Target, an OB-fold nucleic acid binding domain-containing protein from Synergistales: MNVLENAVAVAGRLHLVHGETIGENRMGRYFRFSVRQDTPWKDGSTRHDFLLARAYRPEVQNLLRELKEGTSIRVSGEIRSSVGSGEMYILADEVDILV

Starting nanobody binder, numbered sequentially: EVQLVESGGGLVQPGGSLRLSCAASDYISRFSSLGWYRQAPGKGREFVAAIFTDGDTDYADSVKGRFTISRDNSKNTVYLQMNSLRAEDTAVYYCAAFYVWSGGKTYWGQGTQVTVSS

Co-folded model of the target and the binder:
């Protein structure tokens, strides 16, 4: 019996690490990025989260290559883990620019 | 391995100013955030200030308006300008750099002492 649900949508600011946006594995070349979220807490502090992401679909990679650090985006897809490291990331199915 | 070296600490009277520097052994543009933390005797390490790759900044309420974080990518250096210093600012100040990949890693400097005393 297989009950699988795996969907995520996050919005925030595009964060790129210079020189480290391209990766490659058995599934091919992918674009590495993250979604930065700044969340106010009740105590007046701000949480800063970097939600790691990868894009394999060529149209999504092409879009991301044209975007600048800090661009507001919405990423939808699923949560995956890297086989070797166990690092969790969003596998981006769609990226939308927010206005 | 990334090395962070703080400098600029010292003894200063209340109301005085100090400028802290943090020199990195790698390009600071590769870190997702850079920041300063401090630890007073007998207390936990607390957040002071952060700067992000898009230039955005964040400050603890206790230092807002008095402290300014900045960076110079060409010198791989992060600064903390501390004005209107108070006795409660006495602490060891640590530079921190956050690298987002490979599960995330924070690099810390060795600390520089700041003492505010009349």
């Amino acid at each position: 019996m297989n009950v699988l649900e795996n969907a995520v949508a996050v919005a925030g600011r595009l964060h790129l690490v210079h020189g480290e946006t391209i990766g490659e594995n058995r599934m091919g070349r992918y674009f590495r990025f993250s979604v930065r979220q700044d969340t106010p807490w009740k105590d007046g502090s701000t949480r800063h989260d970097f939600l790691l992401a990868r894009a394999y679909r060529p149209e999504v990679q092409n879009l991301l290559r044209e975007l600048k650090e800090g661009t507001s985006i919405r990423v939808s897809g699923e949560i995956r883990s890297s086989v070797g490291s166990g690092e969790m990331y969003i596998l981006a199915d769609e990226v939308d620019i927010l206005v | 391995e990334v090395q962070l070296v703080e400098s600029g600490g010292g003894l200063v009277q209340p109301g005085g100013s100090l400028r802290l520097s943090c020199a990195a052994s790698d390009y600071i543009s590769r870190f997702s955030s850079l920041g300063w933390y401090r630890q007073a005797p007998g207390k936990g390490r607390e957040f002071v200030a952060a700067i992000f790759t898009d230039g955005d900044t964040d400050y603890a309420d206790s230092v807002k308006g008095r402290f300014t974080i900045s960076r110079d990518n060409s010198k791989n250096t992060v600064y903390l300008q501390m004005n209107s210093l108070r006795a409660e600012d006495t602490a060891v100040y640590y530079c921190a750099a956050f690298y987002v990949w490979s599960g995330g890693k924070t690099y810390w400097g060795q600390g520089t002492q700041v003492t505010v005393s009349s």

All structures were modeled and all binding outcomes predicted from them; neither was measured.

## Mutant 1

The binder mutations F98→Y and W101→F, both in CDR3, were together predicted to strengthen binding. Y98 preserved the packing against target F50. The smaller ring at 101 still met target V17, E20, R32 and L52 but no longer reached F33. These contacts did not explain the gain. The mutant became the incumbent, the best design so far.

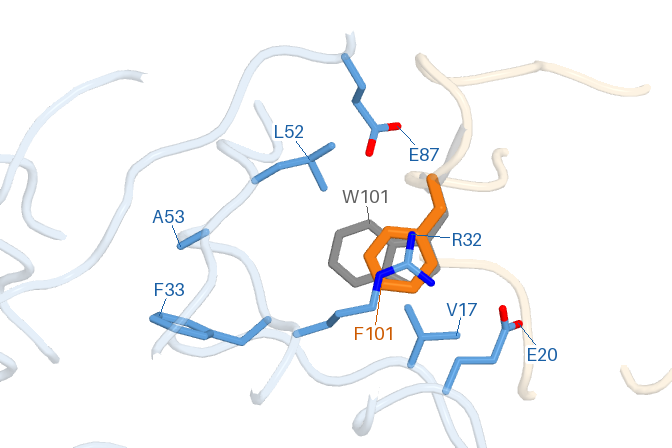
W101→F near target V17, E20, R32, F33 and L52, with the old side chain gray, the new one orange and target residues blue. Dashes in these pictures mark polar contacts in a single prediction; a bond that most other predictions lack is treated as absent in the text.

## Mutant 2

S29→T with F101→L was disfavored by the calculation, and the incumbent stood. In CDR1, T29 added a hydrogen bond to target H18. However, L101 lost target L52, and binder Y99 lost its hydrogen bond and packing with target E20. Leucine may have covered this surface less well than a flat ring.

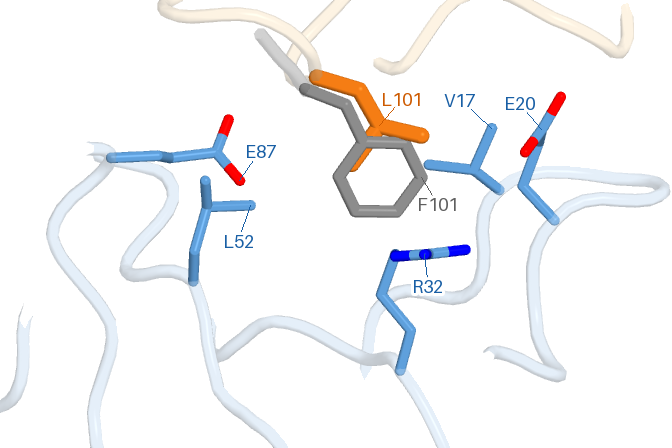
F101→L beside target V17, E20, R32 and L52.

## Mutant 3

F52→Y and G103→A were predicted to diminish binding greatly and were discarded. In the incumbent, CDR2 residue F52 lay against target R36, H48 and F50, while the G103 backbone hydrogen-bonded to target E87. An added hydroxyl or methyl might have crowded either site, but the mutant could not be placed reliably.

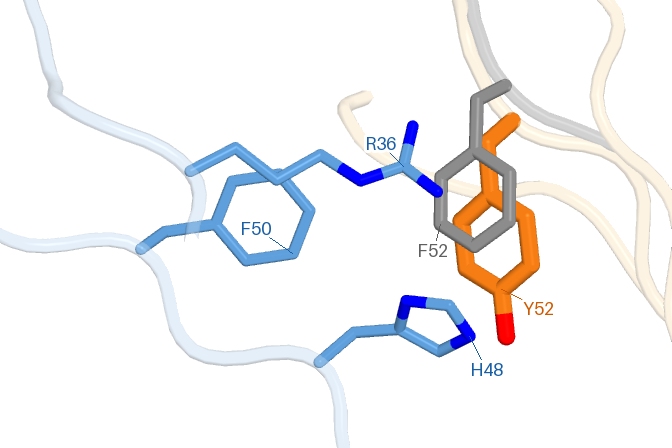
F52→Y among target R36, H48 and F50.

## Mutant 4

The calculation strongly disfavored F52→S with S102→G, leaving the incumbent in place. Serine removed the ring that had met target R36, H48 and F50, and glycine may have loosened the CDR3 backbone where it bonded to target E87. No dependable complex emerged to test either explanation.

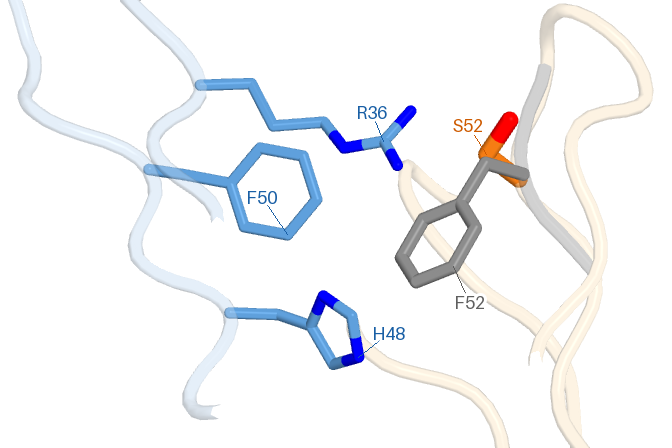
F52→S overlaid on the incumbent's pose, with target R36, H48 and F50.

## Mutant 5

The CDR1 pair S29→Y and S32→R was computed to be highly unfavorable and was dropped. S29 had touched target H18, while S32 had hydrogen-bonded to target H15 and nestled against H15 and F50. The bulkier replacements may not have fitted, although their contacts remained uncertain.

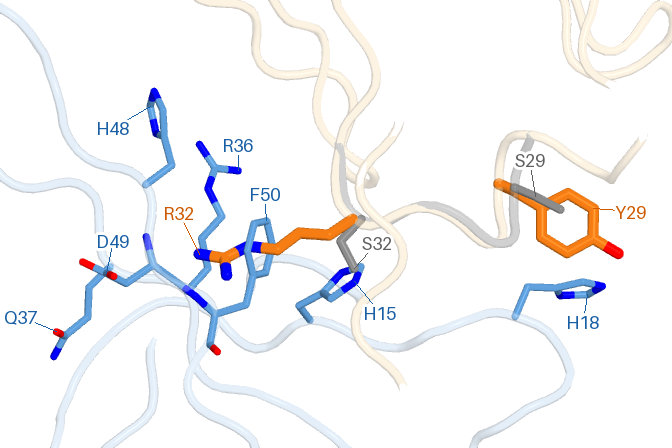
S32→R and S29→Y superimposed on the incumbent's pose near target H15, H18, R36 and F50.

## Mutant 6

F101→S plus G103→L was predicted to weaken binding sharply, so neither was kept. Serine presumably could not replace the ring's packing against target V17, E20, R32 and L52, and leucine may have strained the backbone near target E87. The modeled arrangement was too uncertain to confirm this.

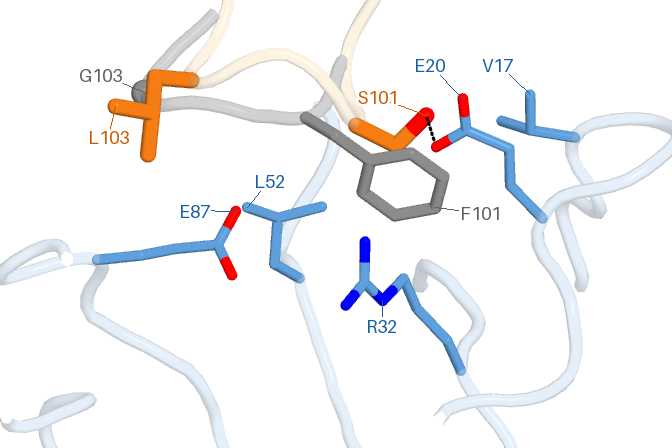
F101→S and G103→L with target V17, E20, R32, L52 and E87.

## Mutant 7

Combining D56→G with G103→T was heavily disfavored by the calculation, and the incumbent remained. D56 in CDR2 had formed salt bridges with target R13 and R36, despite lying near the like-charged target D38. Losing those bridges, or glycine's flexibility at 103, could have been costly, but no trustworthy binding mode was found.

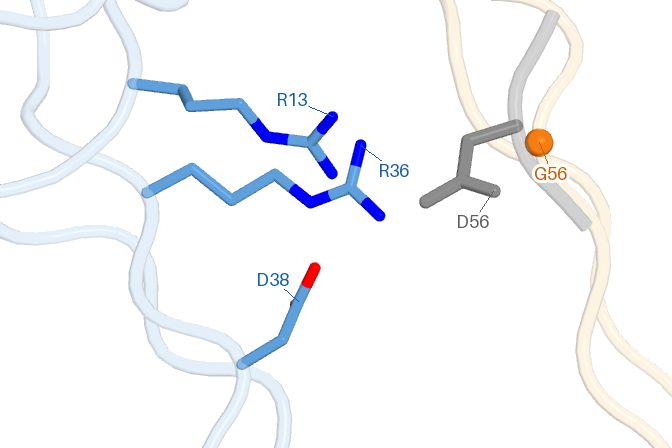
D56→G beside target R13, R36 and D38.

## Mutant 8

S29→E and Y99→D were predicted to boost binding, and both entered the incumbent. E29 stayed against target H18, whereas D99 gave up tyrosine's hydrogen bond and packing with target E20 and found no stable partner. Binder F101 left target E20 and gained H15, L16 and F33. The salt bridge from binder R30 to target E20 disappeared, as did the backbone bond from binder S102 to target E87. Better seating of F101 may have outweighed these polar losses, though neither mutation could be credited alone.

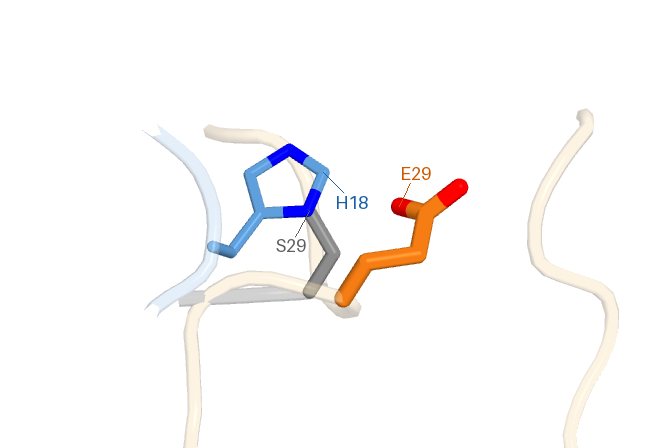
S29→E next to target H18.

## Mutant 9

S33→A with T53→K was computed to be favorable and was carried forward. Binder position 33 only grazed target F50, before and after. In CDR2, K53 kept threonine's packing against target H15 and E69 but exchanged hydrogen bonds to them for one to the target L16 backbone. Lysine's reach, and its positive charge near E69, may have helped, but its effect was not isolated.

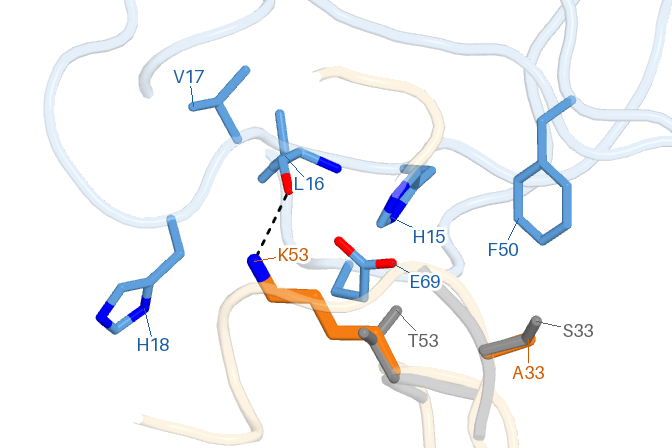
T53→K and S33→A with target H15, L16, F50 and E69.

## Mutant 10

S32→F and F101→I were predicted to weaken binding substantially and were set aside. In the incumbent, F101 contacted target H15, L16, V17, R32, F33, S34 and L52, and its backbone bonded to R32. Branched isoleucine may have fitted that site poorly, while F32 lacked the hydroxyl available to target H15. The new contacts could not be assigned.

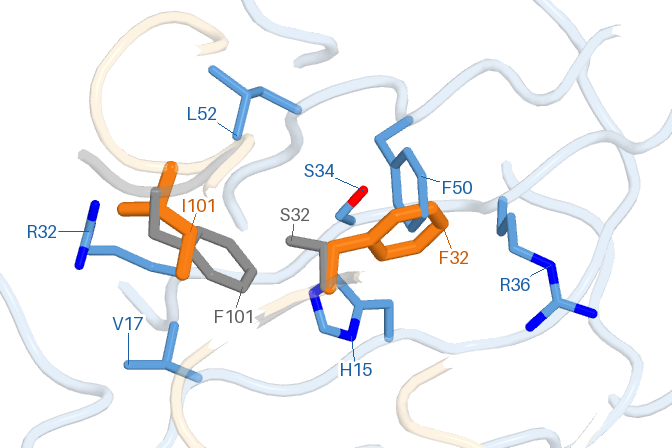
F101→I and S32→F laid onto the incumbent's pose near target H15, V17, R32, F50 and L52.

## Mutant 11

The calculation disfavored K53→Y with D58→Y by a wide margin, so the incumbent was retained. K53 had reached the target L16 backbone, and D58 had hydrogen-bonded to target H48. Broad rings may have disrupted these polar CDR2 contacts, although the model settled on no clear orientation.

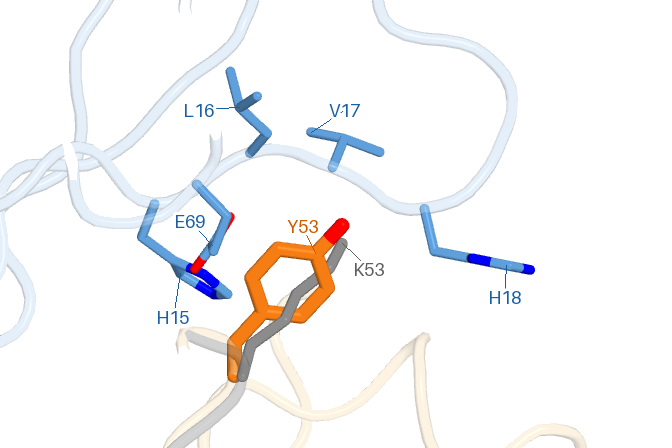
K53→Y overlaid on the incumbent's pose beside target H15, L16 and E69.

## Mutant 12

R30→H plus F52→Q was computed to be very unfavorable and was not adopted. R30 by then only brushed target H18, whereas F52 rested on target R36, H48 and F50. Loss of aromatic packing thus seemed the likelier cause, though there was no reliable mutant complex to inspect.

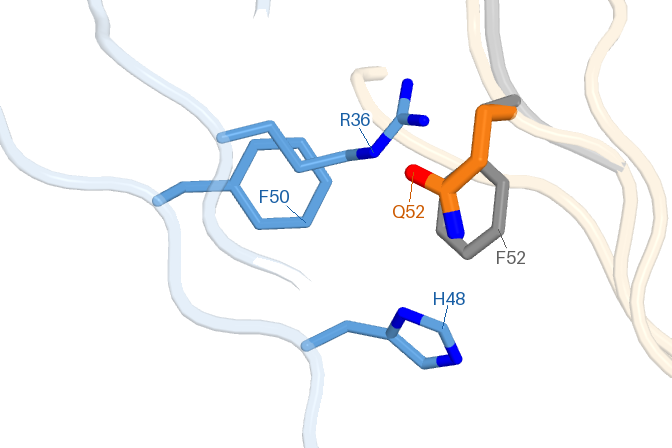
F52→Q placed on the incumbent's pose among target R36, H48 and F50.

## Mutant 13

K53→S and F101→W were predicted to diminish binding markedly, and the incumbent held. S53 hydrogen-bonded to target H15 and E69, as threonine had, but lost the L16 backbone bond and H15 packing. W101 gained a hydrogen bond to target H15 while losing both packing and the backbone bond with target R32. The new hydrogen bonds apparently did not compensate for the contacts surrendered.

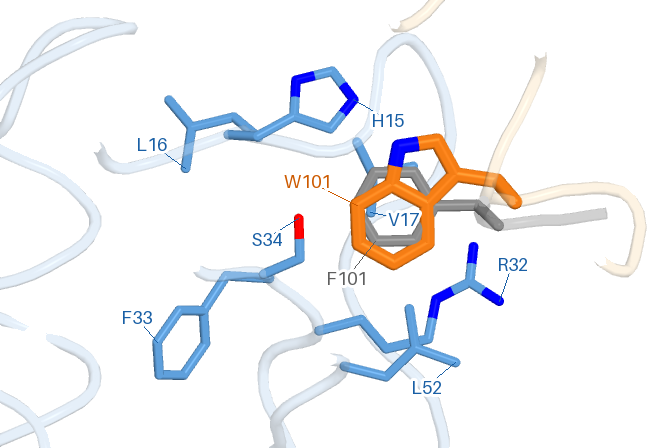
F101→W amid target H15, L16, V17, R32, F33, S34 and L52.

## Mutant 14

R30→G with F31→S was strongly disfavored by the calculation and was rejected. These CDR1 residues had made only glancing contact with target H18 and H15, respectively, so direct contacts did not explain the result. They may have supported the loop's shape; the mutant's placement was unresolved.

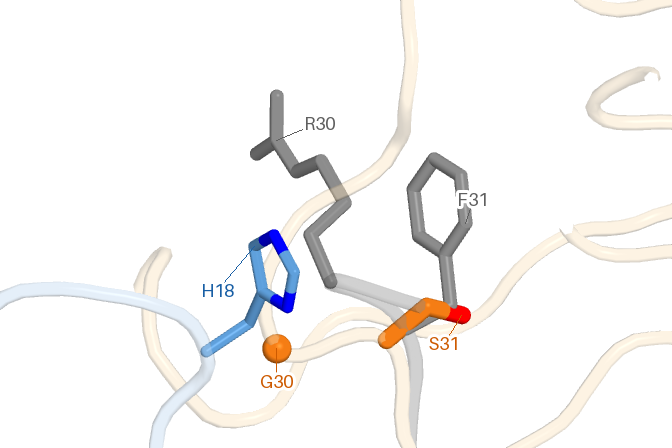
R30→G and F31→S superimposed on the incumbent's pose near target H18.

## Mutant 15

Together, F52→Q and D54→H were predicted to weaken binding severely, and neither was retained. D54 had formed salt bridges with target R13 and R36 and lain against target E69 and G70. Removing its charge along with the F52 ring plausibly undermined CDR2, although no credible docked geometry was obtained.

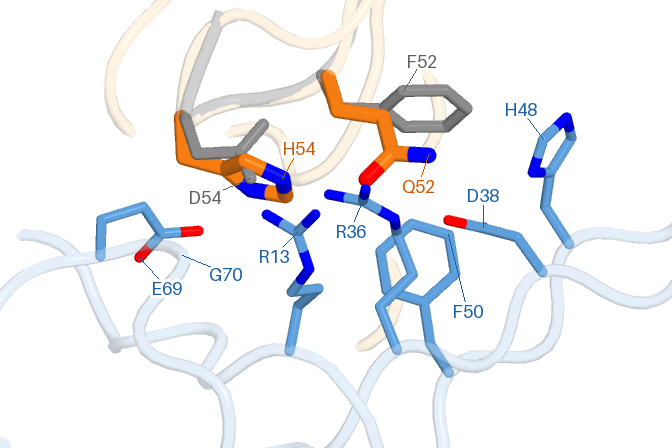
D54→H and F52→Q laid onto the incumbent's pose with target R13, R36, H48, F50 and E69.

## Mutant 16

S32→F with D58→S was computed to be far less favorable than the incumbent and was discarded. Phenylalanine may have crowded target H15 and F50, and the shorter serine may have fallen short of target H48. Both remained inferences, since the mutant's position was poorly defined.

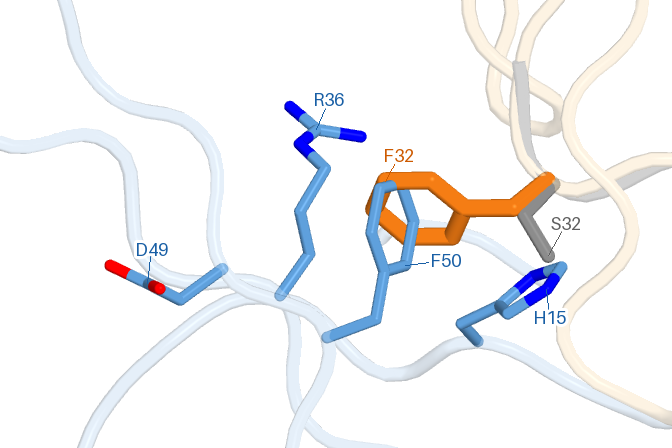
S32→F overlaid on the incumbent's pose near target H15, R36, D49 and F50.

## Final design and target preferences

Mutant 9 was the best design overall, with predicted binding far stronger than at the start. It carried S29→E, S33→A, T53→K, F98→Y, Y99→D and W101→F, and its interface was modeled with confidence.

Final sequence: EVQLVESGGGLVQPGGSLRLSCAASDYIERFSALGWYRQAPGKGREFVAAIFKDGDTDYADSVKGRFTISRDNSKNTVYLQMNSLRAEDTAVYYCAAYDVFSGGKTYWGQGTQVTVSS

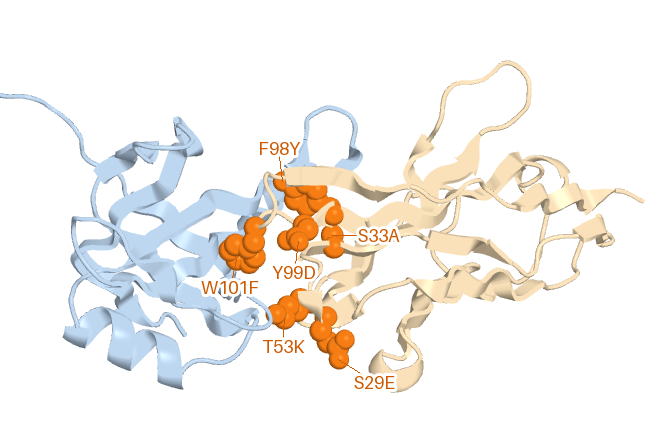
The final complex, with the target pale blue, the binder pale orange and side chains differing from the start as orange spheres.

The predictions favored a binder with phenylalanine at 101, against target H15–V17, R32–S34 and L52, and another at 52, against target R36, H48 and F50. Binder Y98 and V100 completed the packing around target F50. The favored polar arrangement placed acidic D54 and D56 opposite target R13 and R36, D58 at target H48, E29 at target H18, small S32 at target H15, and long, basic K53 by target L16 and E69.

The calculation disfavored mutants that replaced binder F52 or F101, enlarged S32 or G103, removed those CDR2 acids or K53, or trimmed R30 and F31 together. Because mutations always came in pairs, each single-position preference remained an inference.